A minibinder against a DapH/DapD/GlmU-related protein

A valine on a strand of the target sat amid this binding site, its backbone hydrogen-bonded to a strand of the binder and a binder helix resting against it. The target was a DapH/DapD/GlmU-related protein from an uncultured Eubacterium species, and the binder had 83 residues. All structures and effects described here were computed, with the predicted interface as the basis for judgment, and none was measured.

Target sequence: MLPHGIKGVHISKNAVIGKGCTIFHHCTIGSNTFGDSKHTGSPIIGDNVFIGAGAIIIGGIRIGDNVRIGAGCIVSDDIPDNATVVMPKPVVIEHSSYRCNKYKLIK

Starting binder: SPGYYVVKQEDMTPEIMILYLEGEKAALKMLGNEEGAKIIEKVIQRVKEGKIDVRKDYDKIFEVIEYAYYKNYEEALRVLESM

Each step made one or two swaps in the parent sequence, the best binder so far, and was compared with it.

The first step put lysine in place of Tyr4, a loop residue lying against the target's Ile74, Val75, Val85 and Met87. Predicted affinity was lower, and the binder could no longer be placed reliably. A charged side chain probably made a poor cover for this hydrophobic patch.

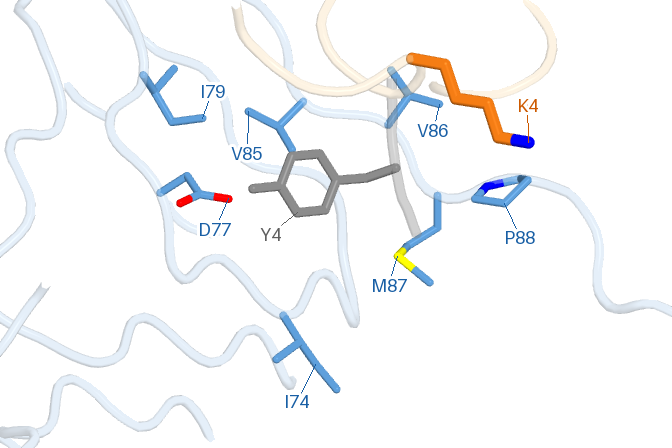
Lysine in place of Tyr4, overlaid on the parent's pose near the target's Ile74, Val85 and Met87, with the old side chain gray, the new one orange and target residues blue. Only one of the repeated predictions is pictured each time, with dashes for its possible hydrogen bonds; the text follows the consensus of the predictions, so the two can differ.

Next came proline in place of Leu19 and asparagine in place of Glu24, both in the first helix. The leucine had touched the target from Val86 to Lys89, and the glutamate had hydrogen-bonded to the backbone of the target's Ala71. The pair was predicted to be harmful and left the pose uncertain. Proline can break a helix and asparagine has a shorter reach, so either could have been responsible.

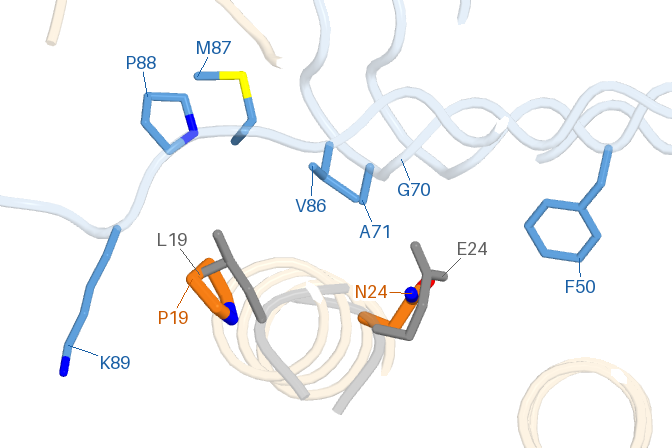
Proline in place of Leu19 and asparagine in place of Glu24, with the target's Ala71 and Val86 to Lys89.

Glycine in place of Tyr4 was then combined with tyrosine in place of Val7. Tyr4 had covered the hydrophobic patch, while Val7 had paired its backbone with the target's Thr84. This gave a predicted loss and no dependable pose. Removing the ring plausibly uncovered the patch, though added bulk at position 7 may also have mattered.

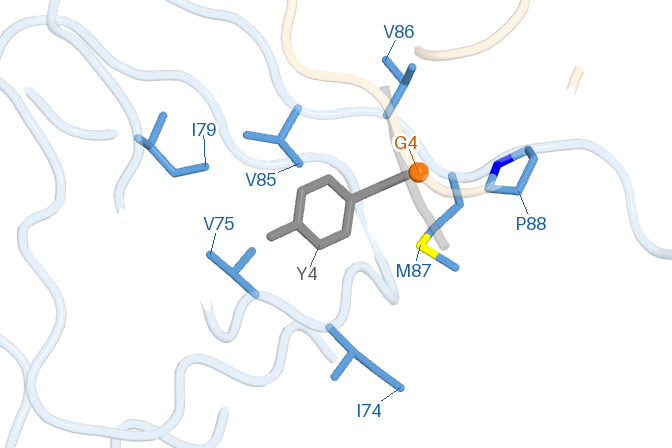
Glycine in place of Tyr4, with the target's Ile74, Val75, Val85 and Met87.

The fourth step paired proline in place of Leu19, beside the target's Val86 to Lys89, with lysine in place of Tyr70, which had touched the target's Pro3. The combination was predicted to be deleterious, and its placement was unresolved. Suspicion fell on the recurring proline, although it was never tested alone.

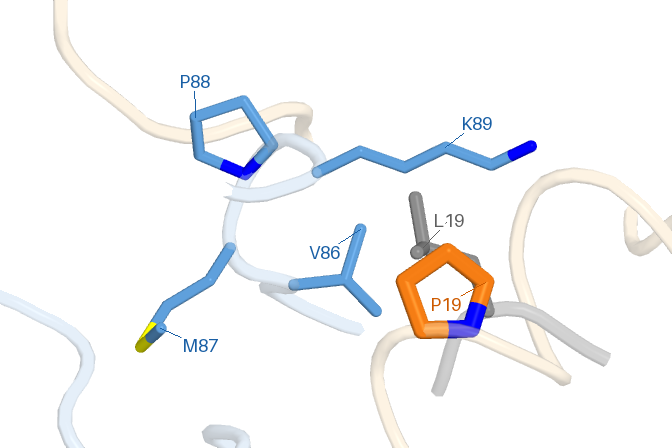
Proline in place of Leu19, with the target's Val86, Met87, Pro88 and Lys89.

Histidine in place of Tyr20 came with tyrosine in place of Phe62. Tyr20 had met the target's Gly70, Thr84 and Val86, and Phe62 the target's Arg68. Predicted affinity fell, and no convincing arrangement emerged. Both swaps made a ring more polar, which may have been unwelcome where the surfaces met.

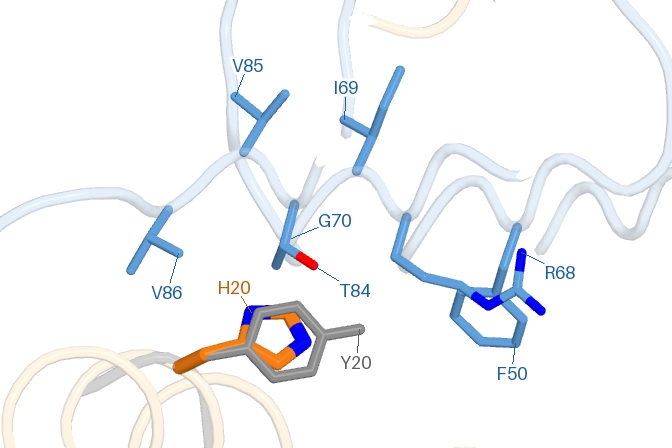
Histidine in place of Tyr20, overlaid on the parent's pose near the target's Gly70, Thr84 and Val86.

The sixth step put arginine in place of Lys8, which had only grazed the target's Pro80 to Ala83, and methionine in place of Leu19, the neighbor of the target's Val86 to Lys89. Together they brought a predicted loss. The pose was too uncertain to show why, and the starting design remained the parent sequence.

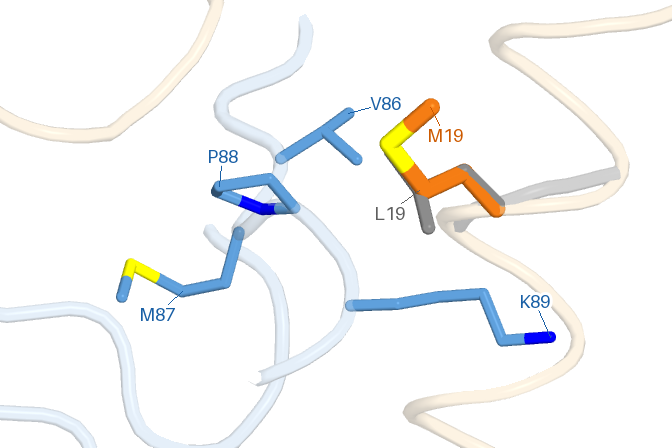
Methionine in place of Leu19, with the target's Val86 to Lys89.

Aspartate in place of Gln9 was tried with tryptophan in place of Gly23. The glutamine had shared a backbone hydrogen bond with the target's Asn82, and the glycine had scarcely reached the target's Ala71. The result was a predicted gain, and both swaps entered the parent sequence. Asp9 kept the backbone bond and also nestled against Asn82. Trp23 lay against the target's Met87 and Pro90 and hydrogen-bonded to the Met87 backbone. Its large ring probably filled vacant space, although the two contributions were not separated.

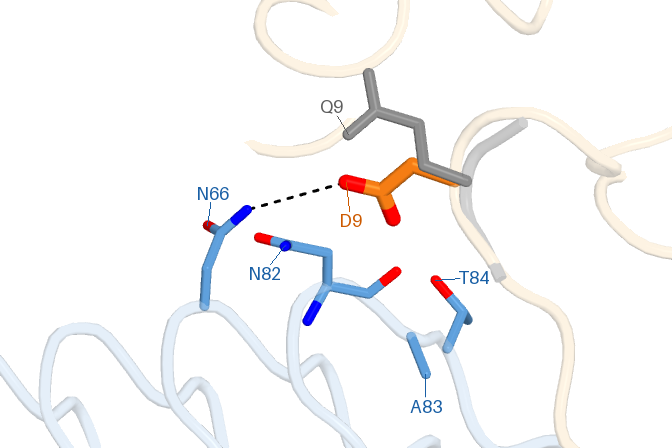
Aspartate in place of Gln9, with the target's Asn82, Ala83 and Thr84.

The eighth step made a single swap, phenylalanine in place of Tyr20, whose ring had rested on the target's Gly70, Thr84 and Val86. Predicted affinity was higher, and the swap was kept. Phe20 retained those neighbors and added the target's Phe50, Arg68 and Ile69, while the binder's Glu24 and Phe62 also reached Phe50. Without a hydroxyl, which is costly to bury unpaired, the ring apparently settled more snugly.

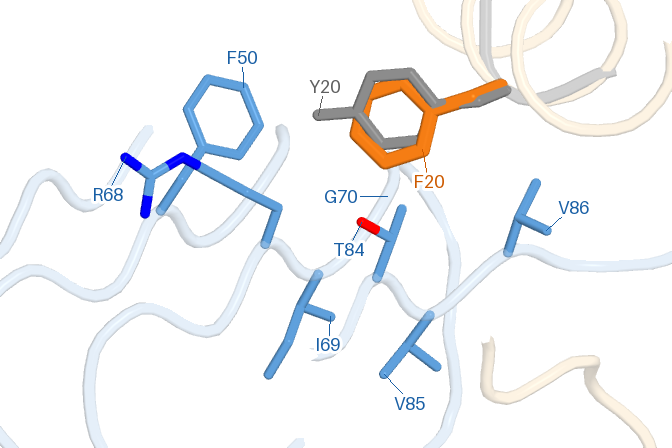
Phenylalanine in place of Tyr20, with the target's Phe50, Arg68, Ile69, Gly70, Thr84 and Val86.

Leucine in place of Met30 then accompanied phenylalanine in place of Tyr58. The methionine had brushed the target's His26, while the tyrosine had leaned on the target's Arg68 and hydrogen-bonded to its Thr84. The pair was predicted to be beneficial and was carried forward. Leu30 made no lasting contact, Phe58 kept only Arg68, and the binder's Tyr70 gained the target's His4 and Phe24. The hydrogen bond seemed dispensable, but the local contacts did not explain the gain.

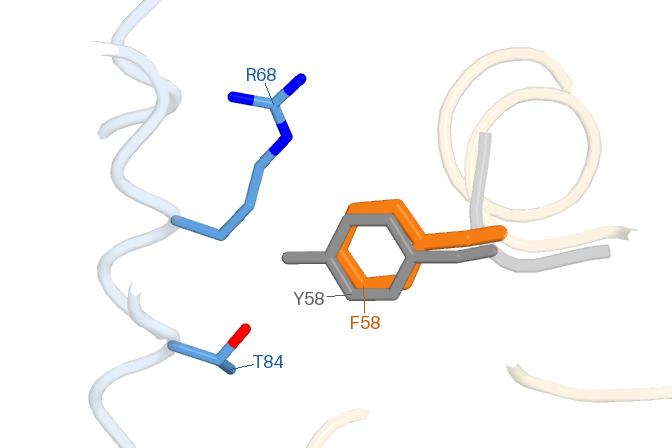
Phenylalanine in place of Tyr58, with the target's Arg68 and Thr84.

The tenth step put methionine in place of Trp23 and isoleucine in place of Glu66. Trp23 had engaged the target's Met87 and Pro90, and Glu66 its Phe24 and Phe50. A large predicted loss followed. Met23 touched the target's Gly70, Ala71, Val86 and Met87 but lacked both the hydrogen bond and the Pro90 contact, and Ile66 kept only Phe50. The binder's Leu19, Phe20 and Glu24 also lost contacts, suggesting a looser first helix.

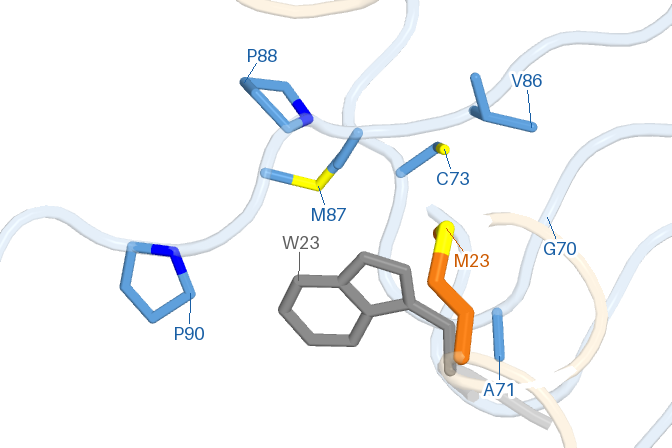
Methionine in place of Trp23, with the target's Ala71, Val86, Met87 and Pro90.

Valine in place of Ala27 was combined with aspartate in place of Tyr70. The alanine had skimmed the target's Ala53 and Ala71, and the tyrosine had covered its Pro3, His4 and Phe24. Predicted affinity was much lower. Val27 still made little contact, Asp70 kept only His4, and the binder's Glu24 lost its packing on the target's Phe50 and Ala71. A small charged group probably could not replace the ring, though valine may also have disturbed the helix.

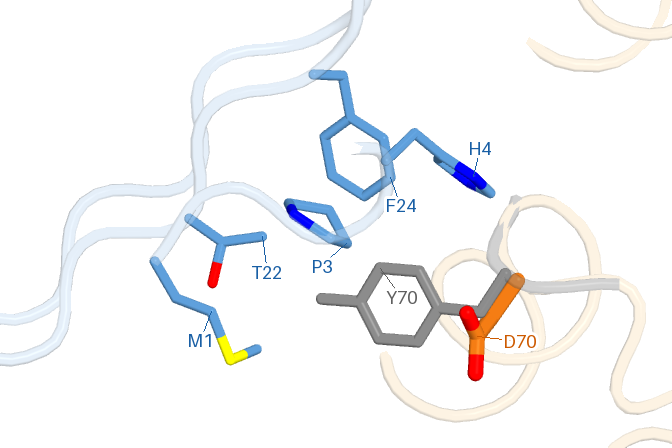
Aspartate in place of Tyr70, with the target's Pro3, His4 and Phe24.

The twelfth step put proline in place of Asp9, backbone partner of the target's Asn82, and leucine in place of Glu24, which had touched the target's Phe50 and bonded to its Ala71. These were predicted to be very harmful, and no trustworthy pose remained. Proline has no backbone NH and leucine has no polar tip, so either could have broken a hydrogen bond.

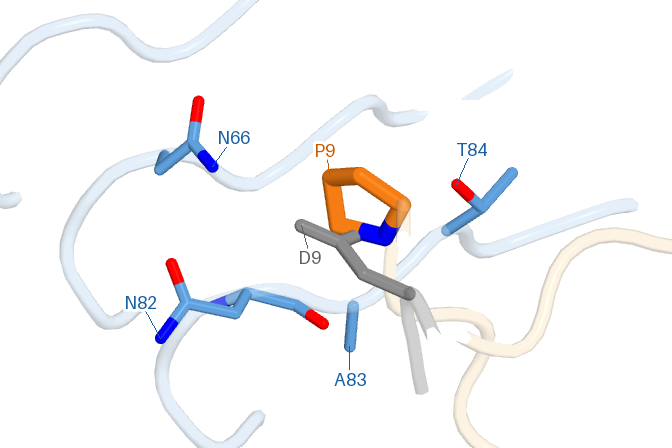
Proline in place of Asp9, overlaid on the parent's pose near the target's Asn82 and Thr84.

Isoleucine in place of Glu66, against the target's Phe24 and Phe50, was then tested alone. It gave a predicted loss. Ile66 kept both neighbors and the binder's Asp59 formed a salt bridge with the target's Arg68, but Phe20 of the binder slipped away from Phe50 and Arg68, perhaps because the branched side chain shifted the fit. The loss was milder than in the tenth step, implying that replacing Trp23 had carried its own cost.

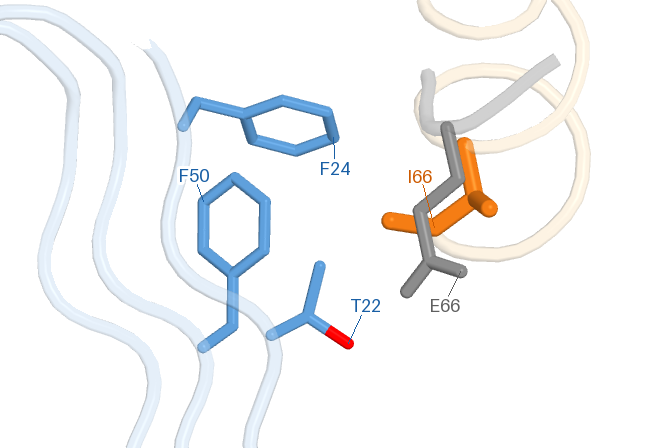
Isoleucine in place of Glu66, with the target's Thr22, Phe24 and Phe50.

Next were leucine in place of Phe20 and histidine in place of Phe62. Both rings had touched the target's Phe50 and Arg68, with Phe20 extending to its Ile69, Gly70, Thr84 and Val86. Predicted affinity dropped sharply. Leu20 kept only Val86 and His62 only Arg68, and the binder's Glu24 and Ile65 lost Phe50 too. The cluster around Phe50 had apparently loosened, and the Asp59 salt bridge, present again, did not compensate.

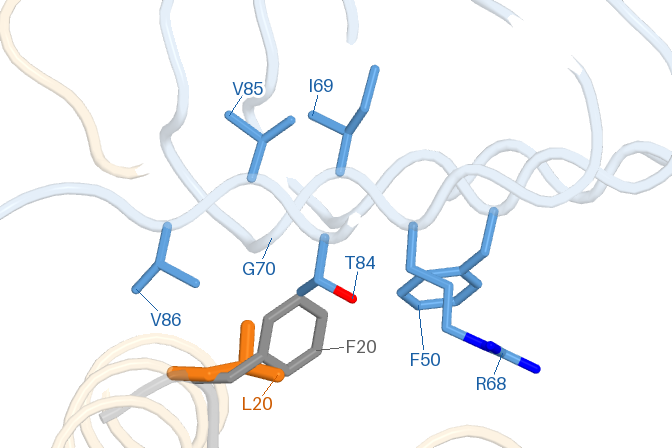
Leucine in place of Phe20, with the target's Phe50, Arg68, Gly70 and Val86.

Tryptophan in place of Glu66 put a large ring where glutamate had met the target's Phe24 and Phe50. It was predicted to be deleterious. Trp66 touched only Phe24, and the binder's Phe20 lost the target's Arg68 and Ile69, despite the salt bridge reappearing. Like isoleucine, tryptophan may have fitted less easily than the slender, flexible glutamate.

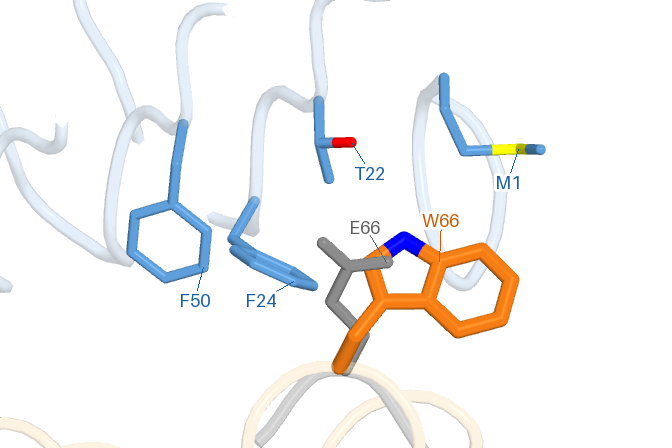
Tryptophan in place of Glu66, with the target's Phe24 and Phe50.

The sixteenth step put valine in place of Gly3, which had lightly touched the target's Met87 and Pro88, and aspartate in place of Tyr5, which had lain on its Val86 and Pro88. The predicted loss was large. Val3 gained packing on Met87, but Asp5 kept only its backbone bond to Val86. Trading a ring for a charge beside nonpolar residues was a likely cause, though the valine could not be cleared.

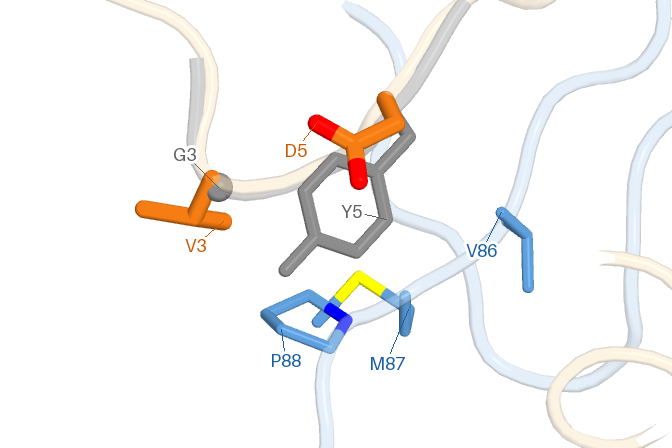
Aspartate in place of Tyr5 and valine in place of Gly3, with the target's Val86, Met87 and Pro88.

The best design was therefore the one from the ninth step, carrying Asp9, Phe20, Trp23, Leu30 and Phe58. Its predicted affinity was far higher than that of the start, and its interface was modelled with confidence.

Final binder: SPGYYVVKDEDMTPEIMILFLEWEKAALKLLGNEEGAKIIEKVIQRVKEGKIDVRKDFDKIFEVIEYAYYKNYEEALRVLESM

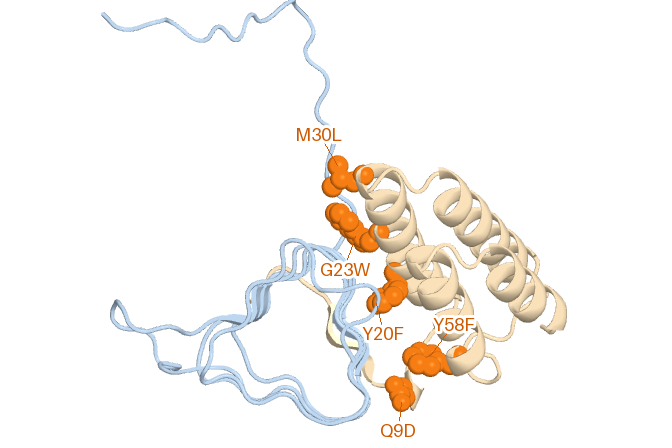
The whole final complex, with the target pale blue, the binder pale orange and side chains that differ from the start as orange spheres.

The predictions favored a binder whose positions 5, 7 and 9 paired through the backbone with the target's Val86, Thr84 and Asn82, with tyrosines at 4 and 5 covering the nonpolar surface alongside. In the first helix, they favored leucine at 19, tryptophan at 23 against the target's Met87 and Pro90, and glutamate at 24 bonded to its Ala71. The clearest single preference was phenylalanine over tyrosine at 20, between the target's Phe50 and Val86. In the third helix, they favored phenylalanines at 58 and 62 by the target's Arg68, glutamate at 66, and tyrosine at 70 over its Pro3, His4 and Phe24.

Many of these preferences rested on paired swaps and remained tentative. The predictions argued against proline at 9 or 19, small or charged replacements for the contacting rings, and isoleucine or tryptophan at 66. An added salt bridge to the target's Arg68 never made up for lost packing around the binder's position 20.